# Fitting an antibody Fv to a long-chain-fatty-acid--CoA ligase

This site on the *Cupriavidus basilensis* long-chain-fatty-acid--CoA ligase mixes positive, negative and neutral polar groups, with little hydrophobic surface. A binder has to compensate for the water it displaces from them. Structures and effects on binding alike come from computation, not experiment.

Target: MDARGFVRILDRKKDMVLVSGFNVYPNEIEEVIARLAGVGECAVVGIADARSGEVVKAFIVRTPGGELTEEMVLLHCRESLAAYKVPKAIEFIAELPKSTVGKILRRHLHETQDQ

Starting Fv: VH: QVQLQQSGAELMKPGASVKISCKATGYTFSNHSIEWVKQRPGHGLEWIGEIYALNGDTHYNEKFKGKATFTADKSSNTAYMQLSSLTSEDSAVYYCARLSIRGGVYRFYWGQGTSVTVSS VL: DIKMTQSPSSMYASLGERVTITCKASQDVNNYLNWFQQKPGKSPKTLIYRGTNLLDGVPSRFSGSGSGQDYSLTISSLEYEDMGIYYCLQTASLTMTFGSGTKLEIK

Binder residues carry VH or VL, and numbering is sequential along each chain. The starting Fv is the first working design.

## Trial 1: VH L99Y/VL L94D

VH L99 lies against target R107, which also hydrogen-bonds to the VL L94 backbone. For this variant, we'd expect weaker binding than the working design's. No reliable pose emerges, and the two mutations' effects cannot be separated.

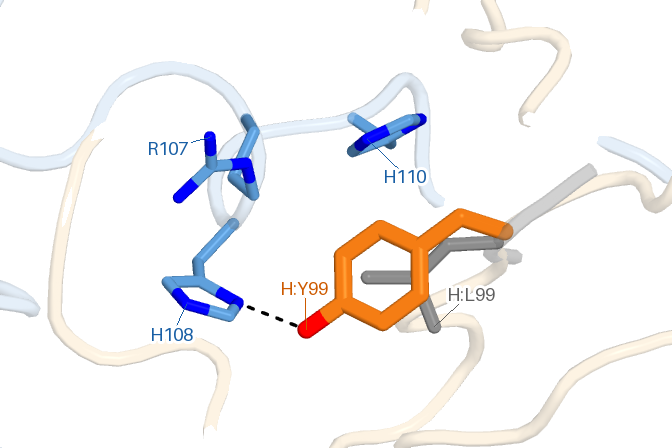
VH L99Y near target R107, H108 and H110, with the old side chain gray, the new orange and the target blue. Each close-up shows one of several predicted models, with close polar atoms joined by dashes; only those that persist from model to model count as bonds in the text.

## Trial 2: VH Y106A

VH Y106, in CDR-H3, rests on target H108. With alanine, the modelled interface binds worse. The pose is uncertain, but losing the ring plausibly uncovers the histidine.

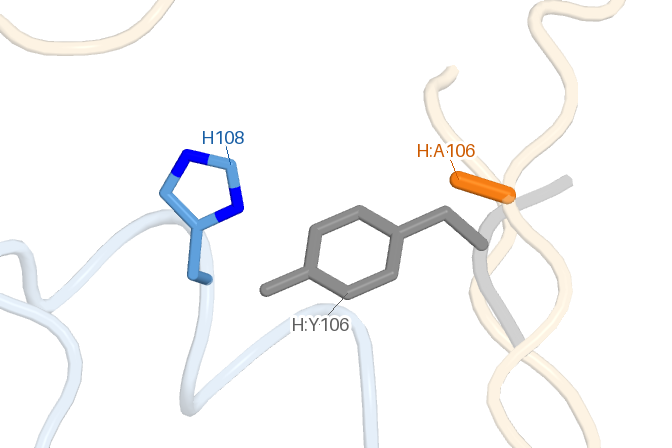
VH Y106A beside target H108.

## Trial 3: VH L54H

VH L54, in CDR-H2, covers target strand residues I47, A48 and E54. If you substitute histidine, predicted binding goes down. There is no dependable pose; a polar ring may suit this partly aliphatic patch less well.

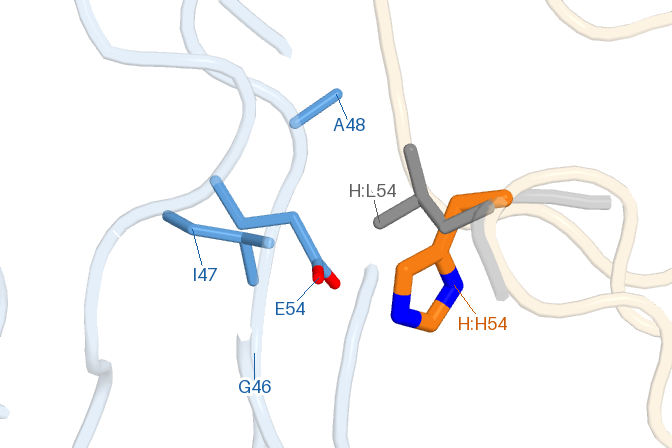
VH L54H with target G46, I47, A48 and E54.

## Trial 4: VH D57M/VH R98M

VH D57 touches target K14 and pairs with target R106, close to the like-charged target D15. VH R98 has no lasting contact. With both methionines, computed binding comes out about equal, so the working design stands. VH M57 loses contact, VH M98 grazes target T112, and neighbouring CDR-H3 residues gain hydrogen bonds. Gains and losses may cancel.

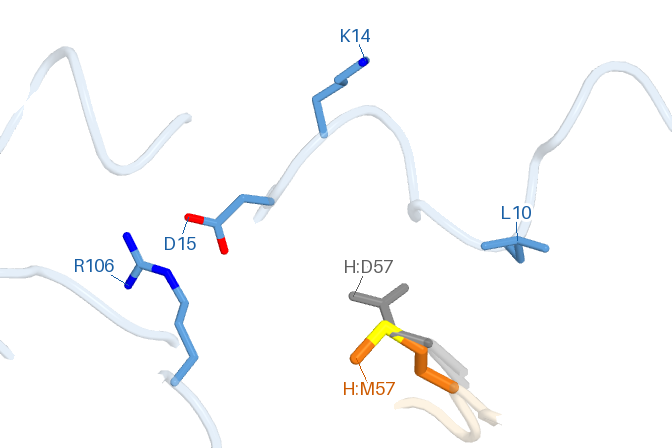
VH D57M with target L10, K14, D15 and R106.

## Trial 5: VL T91H

VL T91, in CDR-L3, hydrogen-bonds through its backbone to target R107 and H108. For the histidine variant, we'd expect far stronger binding, and it becomes the working design. VL H91 bonds to target H108 through both backbone and side chain. The pose shifts: CDR-H1 gains hydrogen bonds to target A48, E111 and Q113, while VH Y52 leaves target R106 and R107. The benefit probably reflects both the local bond and this reseating.

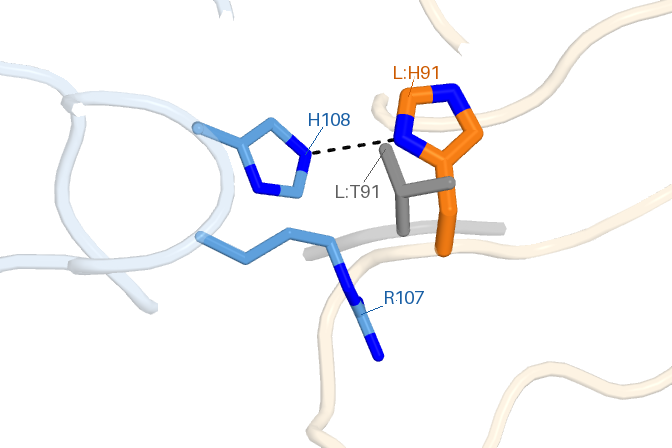
VL T91H with target R107 and H108.

## Trial 6: VL A92L

VL A92 now just brushes target L105. With leucine, the interface is predicted to bind worse. VL L92 reaches target S99 and T100, but the pose moves and CDR-H1 loses backbone bonds to target E111 and Q113. Those losses may outweigh the added packing.

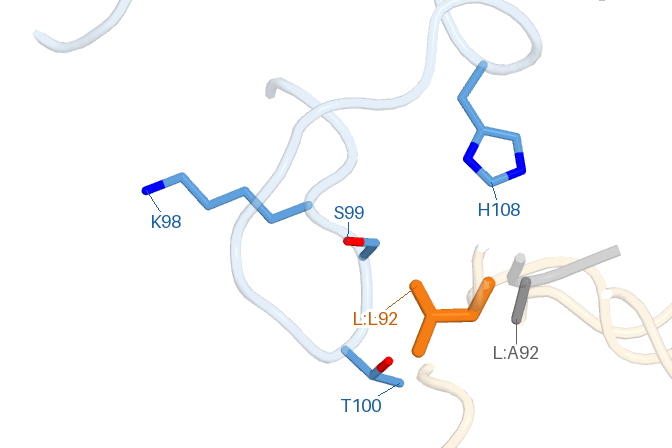
VL A92L with target K98, S99, T100 and H108.

## Trial 7: VH G103P/VL A92P

VH G103 makes no consistent contact, and VL A92 skims target L105. If you put proline at both, predicted binding drops sharply. No trustworthy pose results. Proline restricts the backbone and could distort either CDR3 loop.

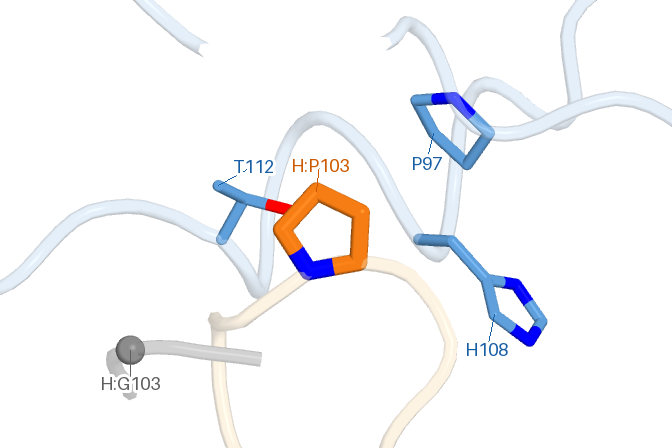
VH G103P laid onto the earlier design's pose, with target P97, H108 and T112.

## Trial 8: VH I101T/VH Y106N

Both VH residues press on target H108; VH I101 also meets target E111 through packing and a backbone-to-backbone hydrogen bond. With the polar pair, computed binding comes out far weaker. VH T101 holds target H108 but loses E111, VH N106 hardly reaches the target, and the pose shifts. Reduced nonpolar cover over the helix is a likely cause.

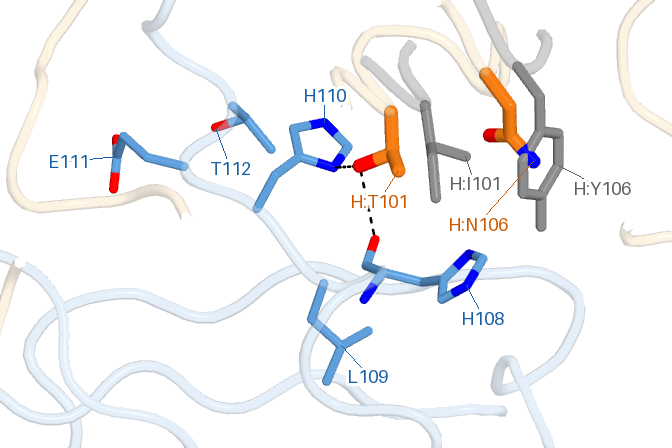
VH I101T/VH Y106N with target H108 through T112.

## Trial 9: VH L99K

VH L99 lightly contacts target H108 and E111. For the lysine variant, we'd expect much weaker binding. The pose is unresolved. Despite the nearby glutamate, a charge here may be too costly to strip of water.

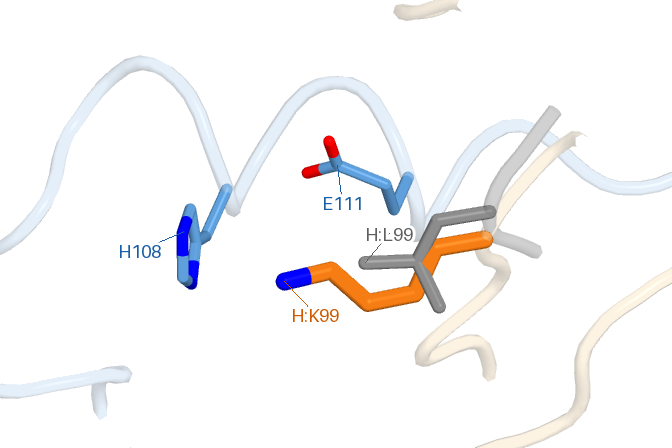
VH L99K with target H108 and E111.

## Trial 10: VH D57N

In the current pose, VH D57 only grazes target K14. With asparagine, the modelled interface binds better, and the mutation joins VL T91H in the working design. VH N57 hydrogen-bonds to the target K14 backbone. The likely advantage is that an amide can donate to a carbonyl, which a carboxylate cannot.

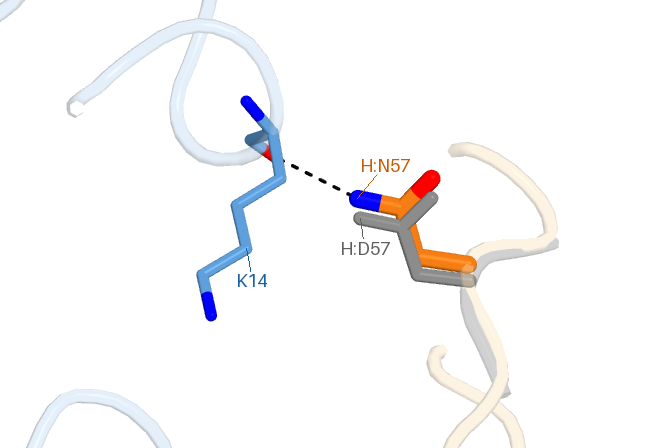
VH D57N beside target K14.

## Trial 11: VH S33D/VH Y52R

The VH S33 backbone bonds to target E111, and VH Y52 leans on target H110. If you make both mutations, predicted binding falls. VH D33 forms a salt bridge with target K14 but sits near target E111; VH R52 bonds to target H110 but approaches target K14. Like-charge repulsion may outweigh the new attractions.

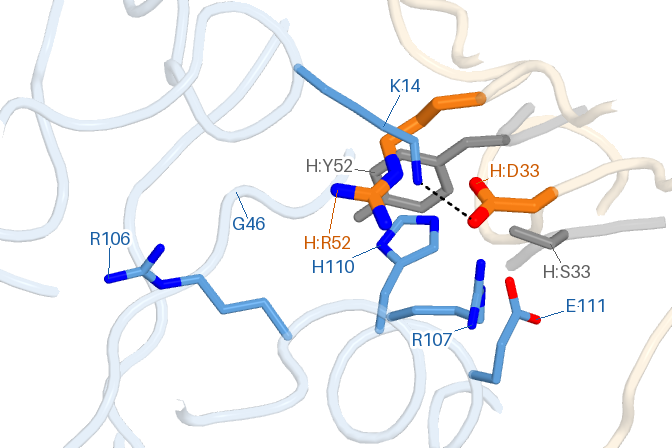
VH S33D/VH Y52R with target K14, G46, R106, R107, H110 and E111.

## Trial 12: VH S33Y

VH S33 engages target E111 through its backbone alone. With tyrosine, computed binding comes out about level, and serine stays. The backbone bond survives and the ring meets target R107 and H110, but other contacts go, including VH Y106 against target H108. The trade appears even.

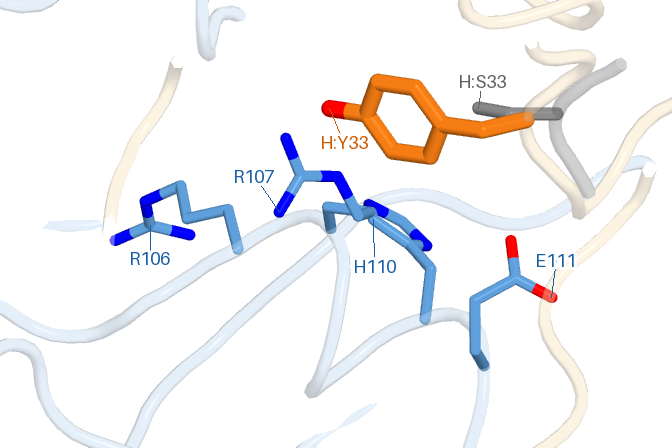
VH S33Y with target R106, R107, H110 and E111.

## Trial 13: VH S30E/VL Y32F

VH S30 brushes target A48. VL Y32 lies against target L105 and H108 and bonds to the target K98 backbone. For this pair, we'd expect weaker binding. VH E30 settles against target A48, while VL F32 keeps the ring packing without the hydrogen bond. The missing hydroxyl is a plausible cause, though it is not isolated.

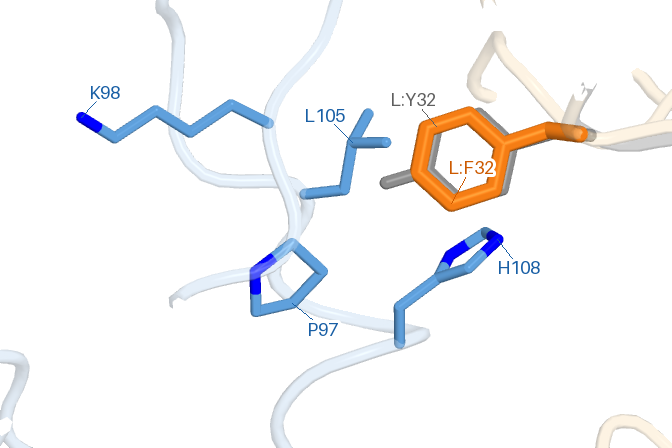
VL Y32F with target P97, K98, L105 and H108.

## Trial 14: VH E50D/VL A92L

VH E50 forms a salt bridge with target R107, and VL A92 scarcely reaches target L105. This interface is predicted to bind better, and both mutations enter the working design. VH D50 keeps the bridge, VL L92 fits against target S99 and L105, and VH R102 gains a bridge to target D114. Since VL A92L alone fares worse in trial 6, the shorter acid, or the VH N57 added since, may help accommodate it.

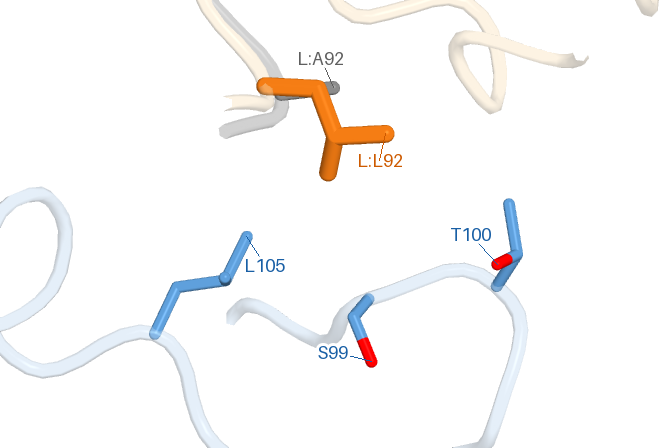
VL A92L with target S99, T100 and L105.

## Trial 15: VH Y52H/VL Y32V

VH Y52 touches and hydrogen-bonds to target H110. VL Y32 spans target K98, L105 and H108, bonding to the K98 backbone. If you replace both, predicted binding falls steeply. VH H52 retains its contacts, whereas VL V32 merely grazes target H108. This suggests, without proving, that the VL change is the costly one.

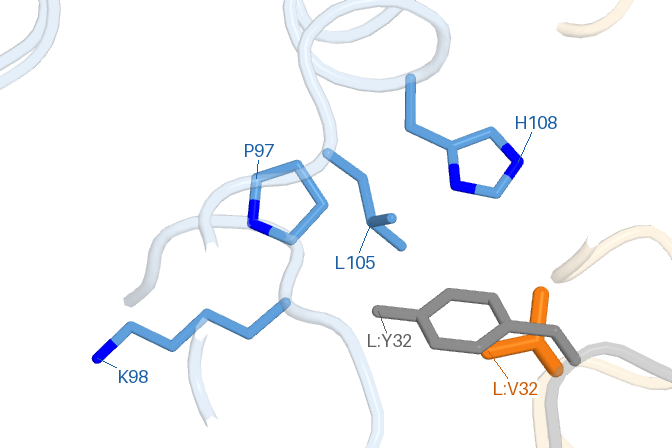
VL Y32V with target P97, K98, L105 and H108.

## Trial 16: VH S30G/VH L99F

VH S30 has marginal contact with target A48, as VH L99 does with target H108 and E111. With both mutations, computed binding comes out far weaker. VH G30 loses contact, and VH F99 presses more closely on its partners, but the salt bridge from VH R98 to target E111 disappears. The ring may crowd its neighbours, or glycine may loosen CDR-H1.

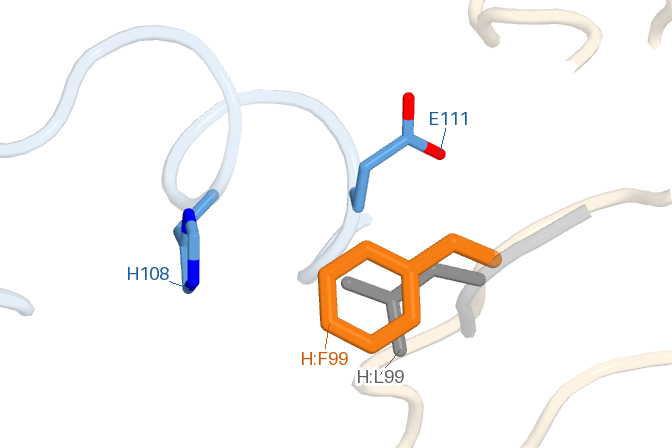
VH L99F with target H108 and E111.

## Trial 17: VH H32T

VH H32 hydrogen-bonds to target E111 and the backbones of target H110 and Q115. For the threonine variant, we'd expect weaker binding. VH T32 only skims target E111 and Q113, and is probably too short to sustain the network.

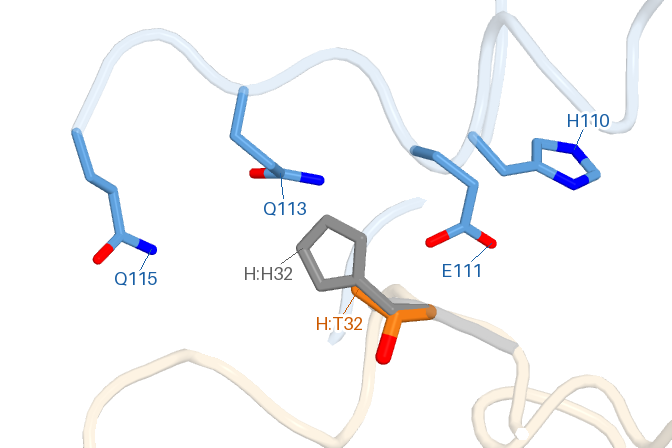
VH H32T with target H110, E111, Q113 and Q115.

## The final design

The best design comes from trial 14 and carries VH E50D/VH D57N/VL T91H/VL A92L. Its modelled interface is confident, and predicted binding is far stronger than at the start.

Final Fv: VH: QVQLQQSGAELMKPGASVKISCKATGYTFSNHSIEWVKQRPGHGLEWIGDIYALNGNTHYNEKFKGKATFTADKSSNTAYMQLSSLTSEDSAVYYCARLSIRGGVYRFYWGQGTSVTVSS VL: DIKMTQSPSSMYASLGERVTITCKASQDVNNYLNWFQQKPGKSPKTLIYRGTNLLDGVPSRFSGSGSGQDYSLTISSLEYEDMGIYYCLQHLSLTMTFGSGTKLEIK

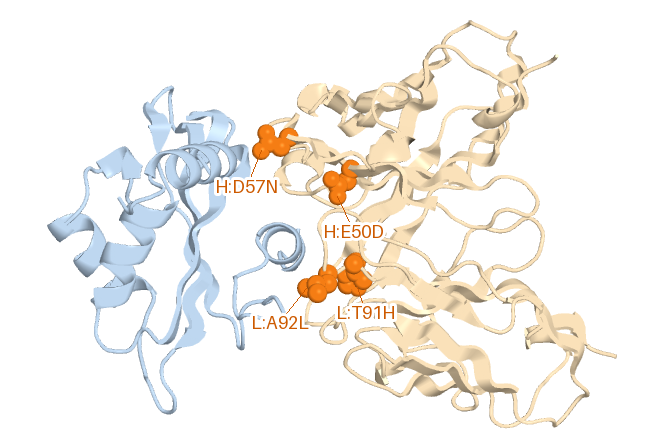
The final complex, target pale blue and binder pale orange, with side chains that differ from the start as orange spheres.

## What this target wants

The predictions favor a binder that surrounds target R107 through E111. Target H108 takes a hydrogen-bonding histidine at VL 91, the clearest single gain, with bulky cover from VH I101, VH Y106 and VL Y32. Target R107 pairs with an acid at VH 50, while target H110 and E111 suit histidine at VH 32.

At the edges, they favor hydrogen-bond donors facing the target backbone, as at VH N57 and VL Y32, and leucine at VH 54 against the strand. Leucine at VL 92 is favored only in the background with VH D50 and VH N57.

They argue against lysine at VH 99 and against shrinking VH H32 or VH Y106. Paired mutations also cast doubt on aromatics at VH 99, prolines in the CDR3 loops, and charges placed beside like charges. Added local packing appears worthwhile only when the polar contacts elsewhere survive.